The target was UPF0235 protein EPN42_14105, from a bacterium.

Target sequence: MCTSACSRTPPSAPESRSERLLRVHVRPGARAECVSVTDDGGLLVATRARAVDGRANEAVRRLVAQAAGVPLREVLLVHGERSRTKLLQIANLTPQEALANVERNSR

Starting minibinder sequence: PYYYYPYYYNRLIRYEYYEIKYDLERNGLEMTREEIRYLVRYYLYYAYEELLEEEEEEEEEEQ

The two are predicted to dock like this:
């Protein structure tokens, strides 16, 4: 489980609007790949892929799909193609459901 | 060194707002203006700090 490295939080969100996008923060170039839930209701994804190589997008989609237990094709990169901060959509899950799946699957 | 932040940040806010809005529309997602503004703030919060960290690392290498 990847923890503590993502304890930093952004400004407070408007209360519990049901966001339809999953917020993902990417740590490129990591030694070990992992996915964890952040305190602000998003995901931290550590990947060996480097952000500047363009392969990080595929790695993030794959890791999120695996962690959330959904087919890769259901994980769409909506925004942030060239950024470590990405907005994803999972076709058949809300962000809340996806976060719950990640926590359950990460043990 | 960080005296650029207000002017650069304002341009980033406007740019990111329209990019996020466009990406949402082409994916069939509808969000309120407030939700989009939150996503912009969230996105820039992390993306902006990451940009600054990369610049500091490059300066150290030049020394």
């Amino acid at each position: 489980m990847c923890t503590s490295a993502c304890s930093r939080t952004p400004p407070s969100a408007p209360e519990s609007r049901s966001e339809r996008l999953l917020r993902v923060h990417v740590r490129p170039g990591a030694r070990a790949e992992c996915v964890s839930v952040t305190d602000d209701g998003g995901l931290l994804v550590a990947t060996r892929a480097r952000a500047v190589d363009g392969r990080a997008n595929e790695a993030v989609r794959r890791l999120v799909a695996q962690a959330a237990g959904v087919p890769l094709r259901e994980v769409l990169l909506v925004h942030g193609e060239r950024s470590r901060t990405k907005l994803l959509q999972i076709a058949n899950l809300t962000p809340q459901e996806a976060l719950a799946n990640v926590e359950r699957n990460s043990r | 060194p960080y005296y650029y932040y207000p002017y650069y940040y304002n341009r980033l806010i406007r740019y990111e707002y329209y990019e996020i809005k466009y990406d949402l529309e082409r994916n069939g997602l509808e969000m309120t203006r407030e939700e989009i503004r939150y996503l912009v703030r969230y996105y820039l919060y992390y993306a902006y700090e990451e940009l600054l960290e990369e610049e500091e690392e490059e300066e150290e290498e030049e020394q």

All structures and binding outcomes here were computed predictions, and none was measured.

## Variant 1

L29F, L39V, Y43L and E49D together gave a predicted loss against the starting design, which remained the template, the best design so far. In the template, binder loop residue Leu29 lay against target Leu21 and Gln89. Tyr43, on binder helix 2, covered target His79, Gly80, Ser83 and Thr85 and hydrogen-bonded to Ser83, which a leucine side chain cannot do. The variant could not be placed reliably, so the cause remained open.

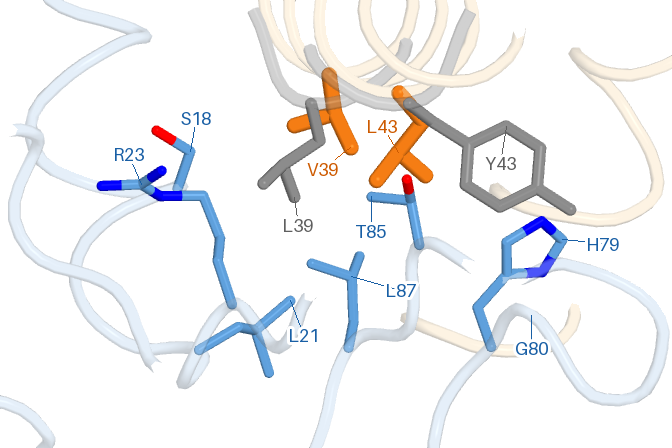
Y43L and L39V near target Leu21, His79, Thr85 and Leu87, with old side chains gray, new ones orange and target residues blue. In every panel, a dashed line is a polar contact in that particular model; the text follows the consensus of the predictions, so the two can differ.

## Variant 2

Y43A with Y45R came out about level in the prediction and was not kept. On binder helix 2, the small Ala43 reached only target Thr85, while Arg45 traded packing on target Thr9 and Pro10 for a salt bridge to Asp40. The binder shifted, and its Tyr38 left target Ala13 and Pro14. The new charge pair may have offset the lost packing.

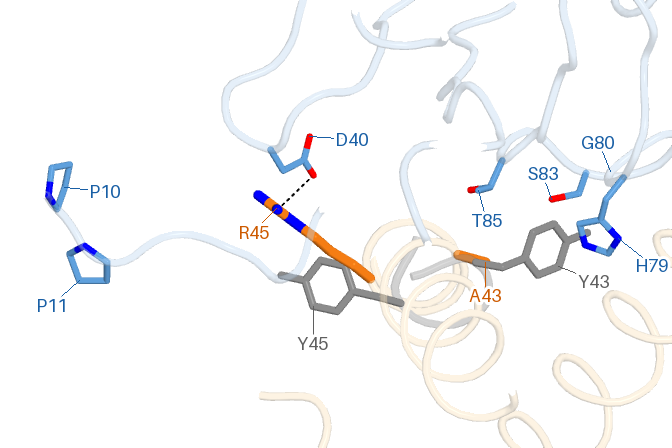
Y43A and Y45R with target Pro10, Asp40, His79 and Thr85.

## Variant 3

N27E, M31Q, T32G and Y43F left the prediction essentially unchanged, and the template stood. Lacking a hydroxyl, binder Phe43 lost the hydrogen bond to target Ser83, but its ring stayed on His79 and Thr85 and reached Lys86 and Leu87, perhaps in compensation. Binder residue 27 moved from target Val78 to Leu76, while the binder's loop residues Gln31 and Gly32 made little or no contact.

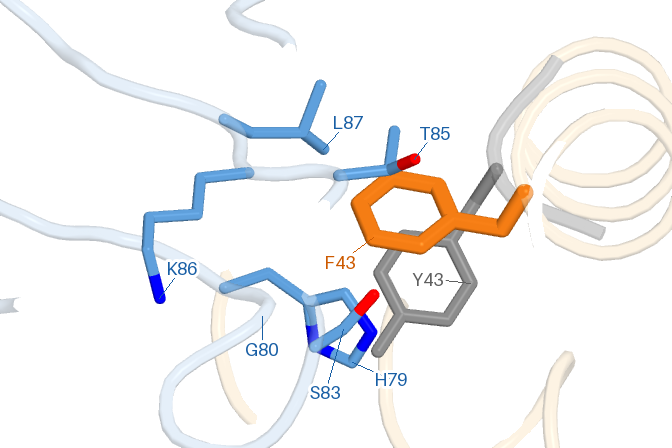
Y43F among target His79, Ser83, Thr85, Lys86 and Leu87.

## Variant 4

The combination of E19Q, E35P, Y42F and Y45H came out behind in the prediction and was dropped. The template's Glu35, Tyr42 and Tyr45 had rested on target Arg17, Arg23 and the Thr9–Pro10 stretch, respectively. No dependable model of the new complex emerged. Proline lacks the backbone hydrogen-bond donor a helix uses and may have disturbed helix 2, though it was not tested alone.

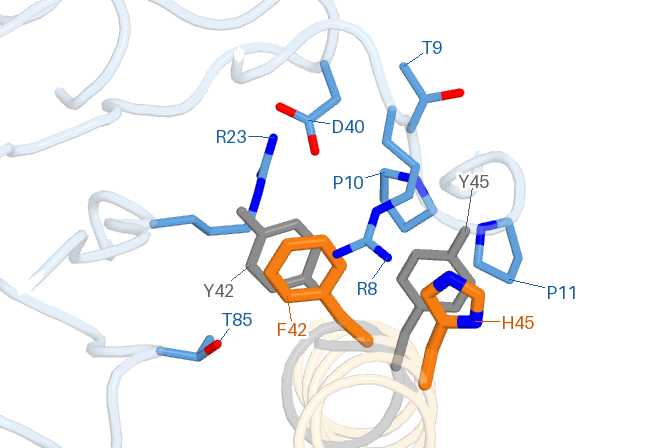
Y42F and Y45H, overlaid on the template's pose, near target Thr9, Pro10 and Arg23.

## Variant 5

Y42N alone produced a predicted gain and became the template. On binder helix 2, tyrosine had leaned on target Arg23, whereas the shorter asparagine hydrogen-bonded to it. Binder Tyr46 now packed on that arginine, and binder Tyr43 gained target Leu87 and a hydrogen bond to the Thr85 backbone. Packing was lost between binder Met31 and target Leu21, and between binder Tyr43 and target Ser83. Removing the bulky ring probably let its neighbours settle against the target's strands.

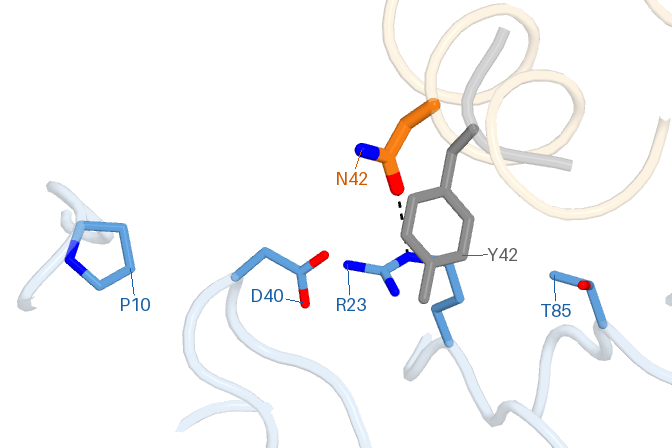
Y42N with target Pro10, Arg23, Asp40 and Thr85.

## Variant 6

With I20M and L29I, the design came out ahead in the prediction, and both were carried forward. Met20, on binder helix 1, kept the contact with target His79 and extended to Leu87. In the binder's loop, Ile29 kept target Gln89 and added Val78, while binder Glu30 regained a backbone hydrogen bond to target Arg20. Fuller coverage of these hydrophobic strand residues was a plausible cause, although neither substitution was isolated.

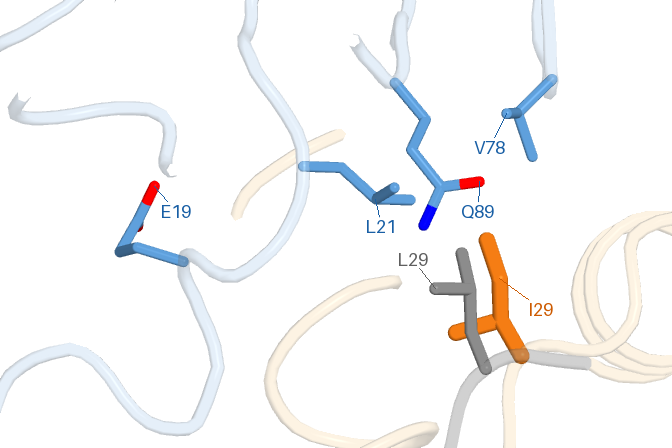
L29I near target Leu21, Val78 and Gln89.

## Variant 7

E16D, E30P, E50D and E55L brought a predicted gain, and all entered the template. The binder shifted, and its helix 2 residue 50 left target His25 to form hydrogen bonds with Ser83 and the Arg84 backbone, plus a salt bridge to Arg84. Binder Asp16 still bonded to target His79, and binder Pro30 preserved the backbone bond to target Arg20 while possibly stiffening the loop. The binder's Asn42 picked up target Pro14, but its Leu55 had no lasting partner. No single substitution could be credited.

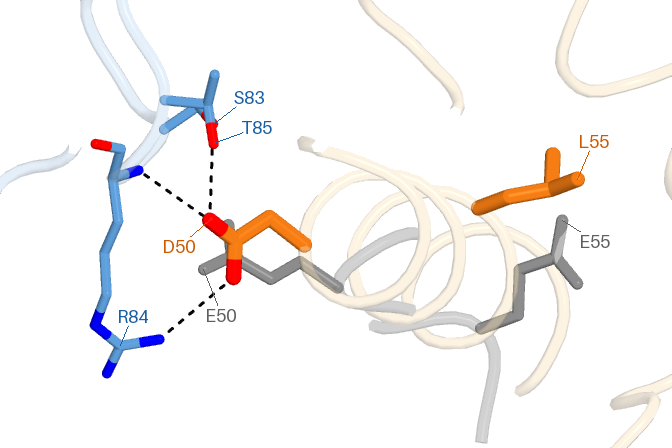
E50D and E55L, with the old binder overlaid on the new pose, and target Ser83, Arg84 and Thr85.

## Variant 8

Y43K and E54R led to a large predicted loss and were discarded. Binder Tyr43 had packed on target His79, Thr85 and Leu87 and supplied hydrogen bonds, while binder Glu54 only grazed target Arg82. The variant had no trustworthy placement. Losing the ring while adding positive charge near target Arg82, Arg84 and Lys86 may have been responsible.

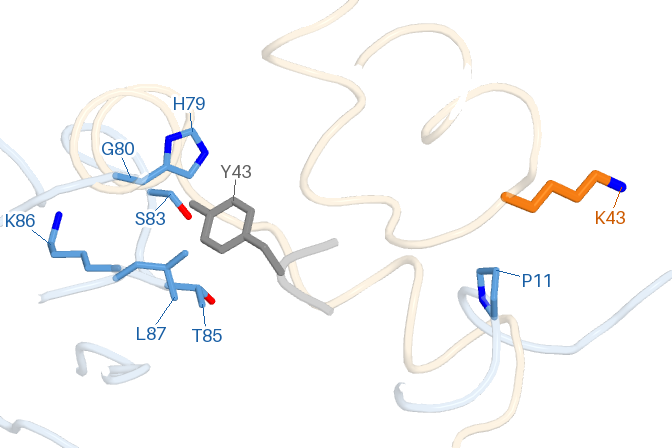
Y43K, overlaid on the template's pose, near target His79, Thr85, Lys86 and Leu87.

## Variant 9

L39V plus D50E came out behind in the prediction, leaving the template unchanged. On binder helix 2, Leu39 had packed against target Leu21 and Leu87, which the shorter valine scarcely reached. Binder Glu50 remained well connected, to target His25, Arg84 and Thr85, though the Ser83 bond disappeared and binder Asn42 left target Pro14. Thinner hydrophobic packing seemed the likelier cause, but the effects were not separated.

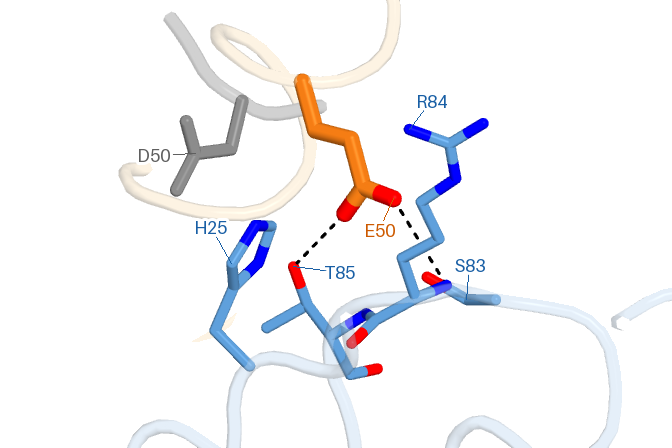
D50E, with the old binder overlaid on the new pose, beside target His25, Ser83, Arg84 and Thr85.

## Variant 10

For R26E with E35D the result was a predicted loss, and neither was kept. Glu35, early in binder helix 2, had formed a salt bridge with target Arg20; aspartate, perhaps too short for it, merely brushed Pro14 and Ser16. Binder residue 26 lost its marginal contact with target Val78. The binder also moved, separating its Asn42 from target Pro14 and its Asp50 from target Ser83.

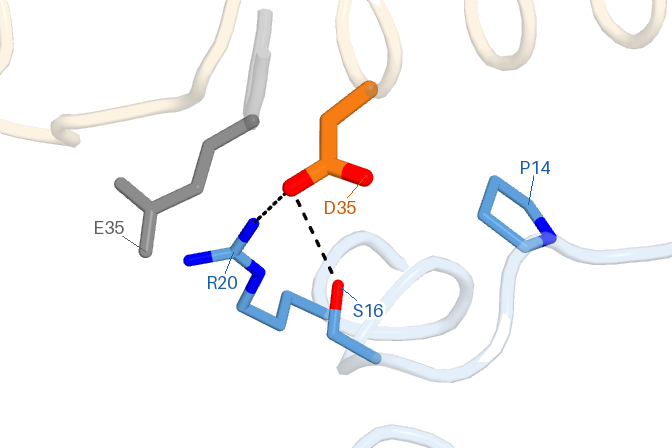
E35D near target Pro14, Ser16 and Arg20.

## Variant 11

Y9M and Y43T put the design far behind in the prediction, so the template stayed. On binder helix 1, residue 9 lost its hold on target Pro11. Binder Thr43 touched only target Thr85, its hydroxyl replacing none of tyrosine's hydrogen bonds. The binder shifted and made new contacts with target Arg17, Asp40 and Arg84, which did not compensate. Since alanine at binder position 43 had been tolerated in variant 2, ring loss alone was an incomplete explanation.

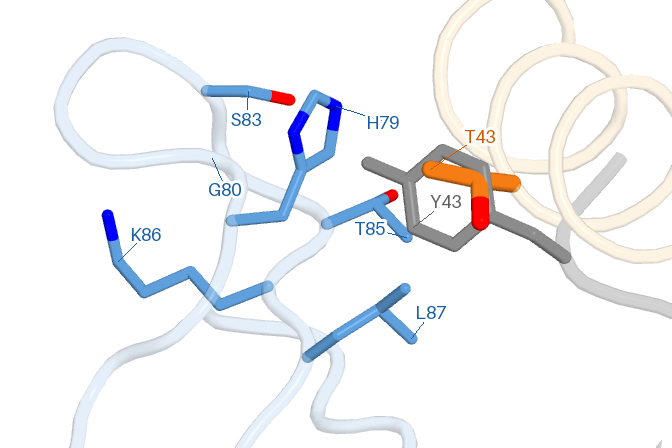
Y43T among target His79, Ser83, Thr85 and Leu87.

## Variant 12

Y4F made no appreciable difference to the prediction and was not adopted. Neither ring at this position in the binder's N-terminal loop engaged the target consistently, so the hydroxyl apparently contributed little.

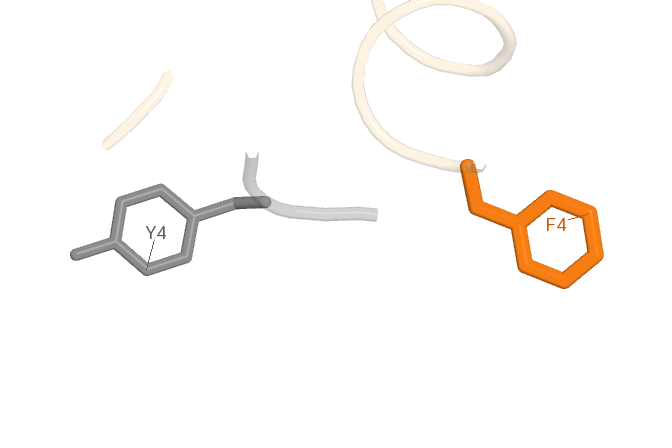
Y4F, with the old binder overlaid on the new pose and no target residue close enough to draw.

## Variant 13

Together, Y3W, Y9E, L24A and E35Q gave a large predicted loss and were set aside. The template's Tyr3 and Tyr9 had rested on target Cys6 and Pro11, its Leu24 had skimmed target Leu21 and Val78, and its Glu35 had paired with target Arg20. The new complex was too uncertain to interpret, though removing a ring, hydrophobic bulk and a negative charge could each have mattered.

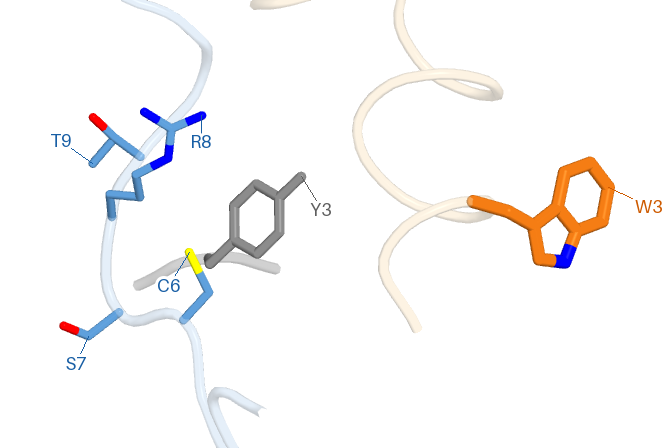
Y3W, overlaid on the template's pose, near target Cys6, Ser7, Arg8 and Thr9.

## Variant 14

D16E and E49L came out ahead in the prediction and formed the new template. The restored binder Glu16 kept the hydrogen bond to target His79, and binder residue 49, on helix 2, had no stable contact before or after. In a shifted pose, binder Tyr46 gained target His25, and binder Asp50 bonded to target His25 and Thr85 in place of Ser83. The binder's Asn42 and Ala47 left target Pro14 and Thr85. Contacts at the substituted positions did not explain the gain.

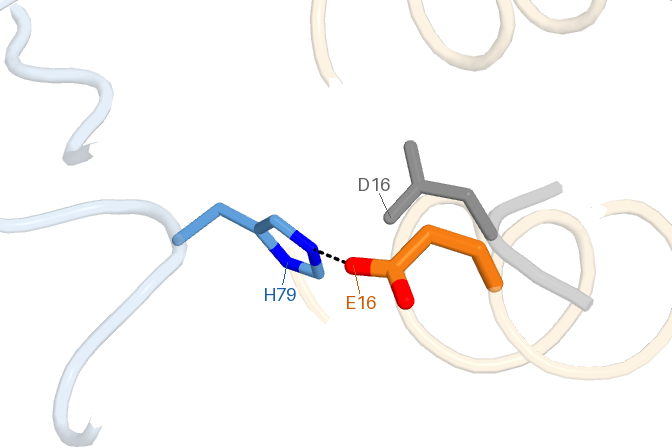
D16E beside target His79.

## Variant 15

M31Y paired with Y43W registered a predicted loss and was not carried forward. Binder Met31 had lain on target Arg20 and Leu21, whereas tyrosine found no regular partner. Binder Trp43 packed on target His79, Ser83 and Leu87 but lacked the hydrogen bonds to Ser83 and Thr85, and the binder's Leu39 and Tyr46 changed partners. The larger rings may have fitted these sites less well.

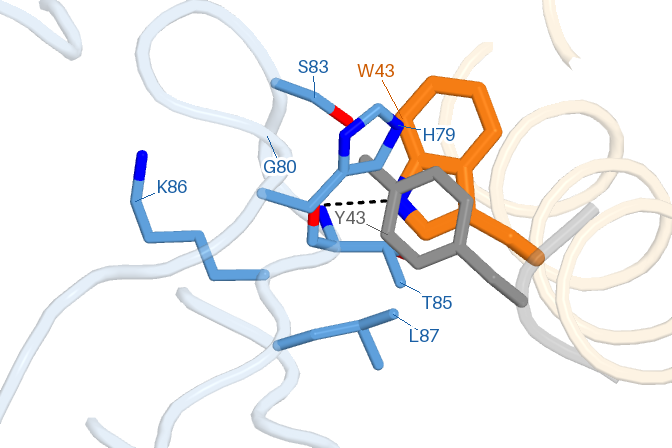
Y43W with target His79, Ser83, Thr85 and Leu87.

## Variant 16

The variant carrying R26K, Y38F, Y45R and Y46H fell far behind in the prediction and was dropped. Along binder helix 2, Phe38 kept only a trace of the packing on target Ala13 and Pro14, and Arg45 lost the bond to the target's Thr9 backbone. Binder His46 hydrogen-bonded to target Arg23 and Asp40 but left His25. The binder's Lys26 was unengaged, and its Glu53 lost a salt bridge to target Arg27. These losses probably added up.

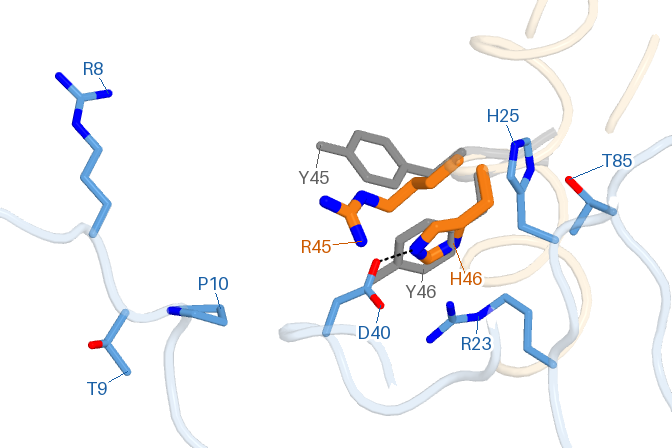
Y46H and Y45R near target Thr9, Arg23, His25 and Asp40.

## Variant 17

L52I came out roughly even in the prediction, and the template was retained. Neither side chain at this position on binder helix 2 held on to the target. Binder Tyr38 gained a bond to the target's Glu15 backbone, and binder Tyr45 reached target Ala13 and Pro14, without evident benefit.

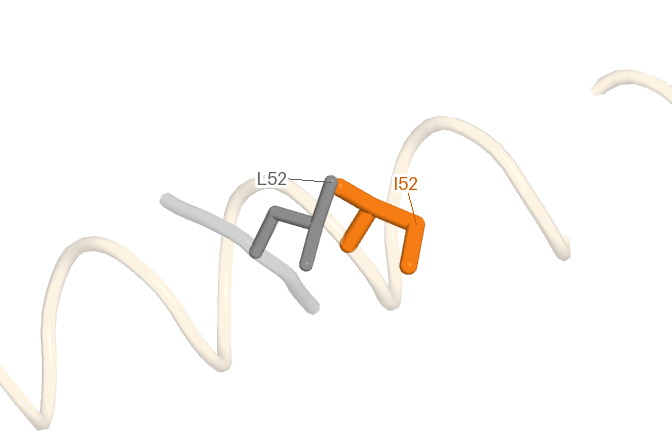
L52I, with no target residue near enough to be shown.

## What the predictions favored

The best design was variant 14, which came out far ahead of the start in the prediction and had a confidently modelled interface. It carried I20M, L29I, E30P, Y42N, E49L, E50D and E55L.

Final sequence: PYYYYPYYYNRLIRYEYYEMKYDLERNGIPMTREEIRYLVRNYLYYAYLDLLEELEEEEEEEQ

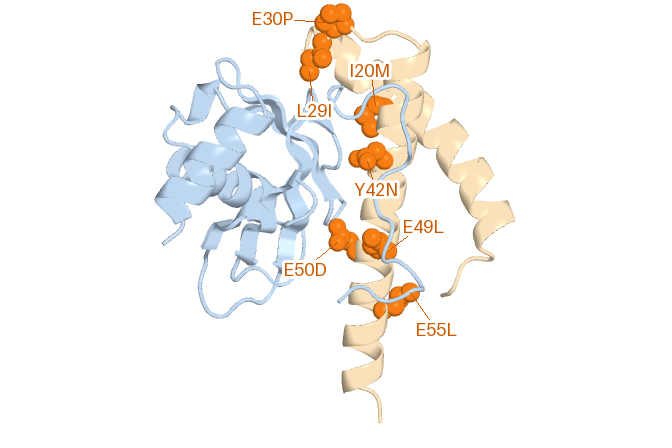
The final complex, with the target pale blue, the binder pale orange and side chains that differ from the start as orange spheres.

The predictions favored hydrophobic cover for target Leu21, Val78 and Leu87, supplied by binder Met20, Ile29, Met31 and Leu39. Tyrosine suited binder position 43, where it combined packing on target His79, Thr85 and Leu87 with hydrogen bonds, although phenylalanine and alanine were tolerated in early combinations. Binder Tyr38 and Tyr45 held the target's N-terminal loop, and binder Tyr46 covered target Arg23, His25 and Asp40. Replacing the ring at binder position 42 with a small, polar asparagine was the only gain traced to one substitution, though that residue was not among the final steady contacts.

Around this core, the predictions favored acidic side chains: binder Glu16 and Asp23 at target His79, binder Asp50 at target His25 and Thr85, and binder Glu35, Glu53, Glu54 and Glu57 facing target Arg20, Arg27 and Arg84. They disfavored variants that shortened binder Leu39, replaced binder Tyr9 or Glu35, changed several helix 2 tyrosines at once, or put leucine, lysine, threonine or tryptophan at position 43, though each of these was tested only alongside other substitutions.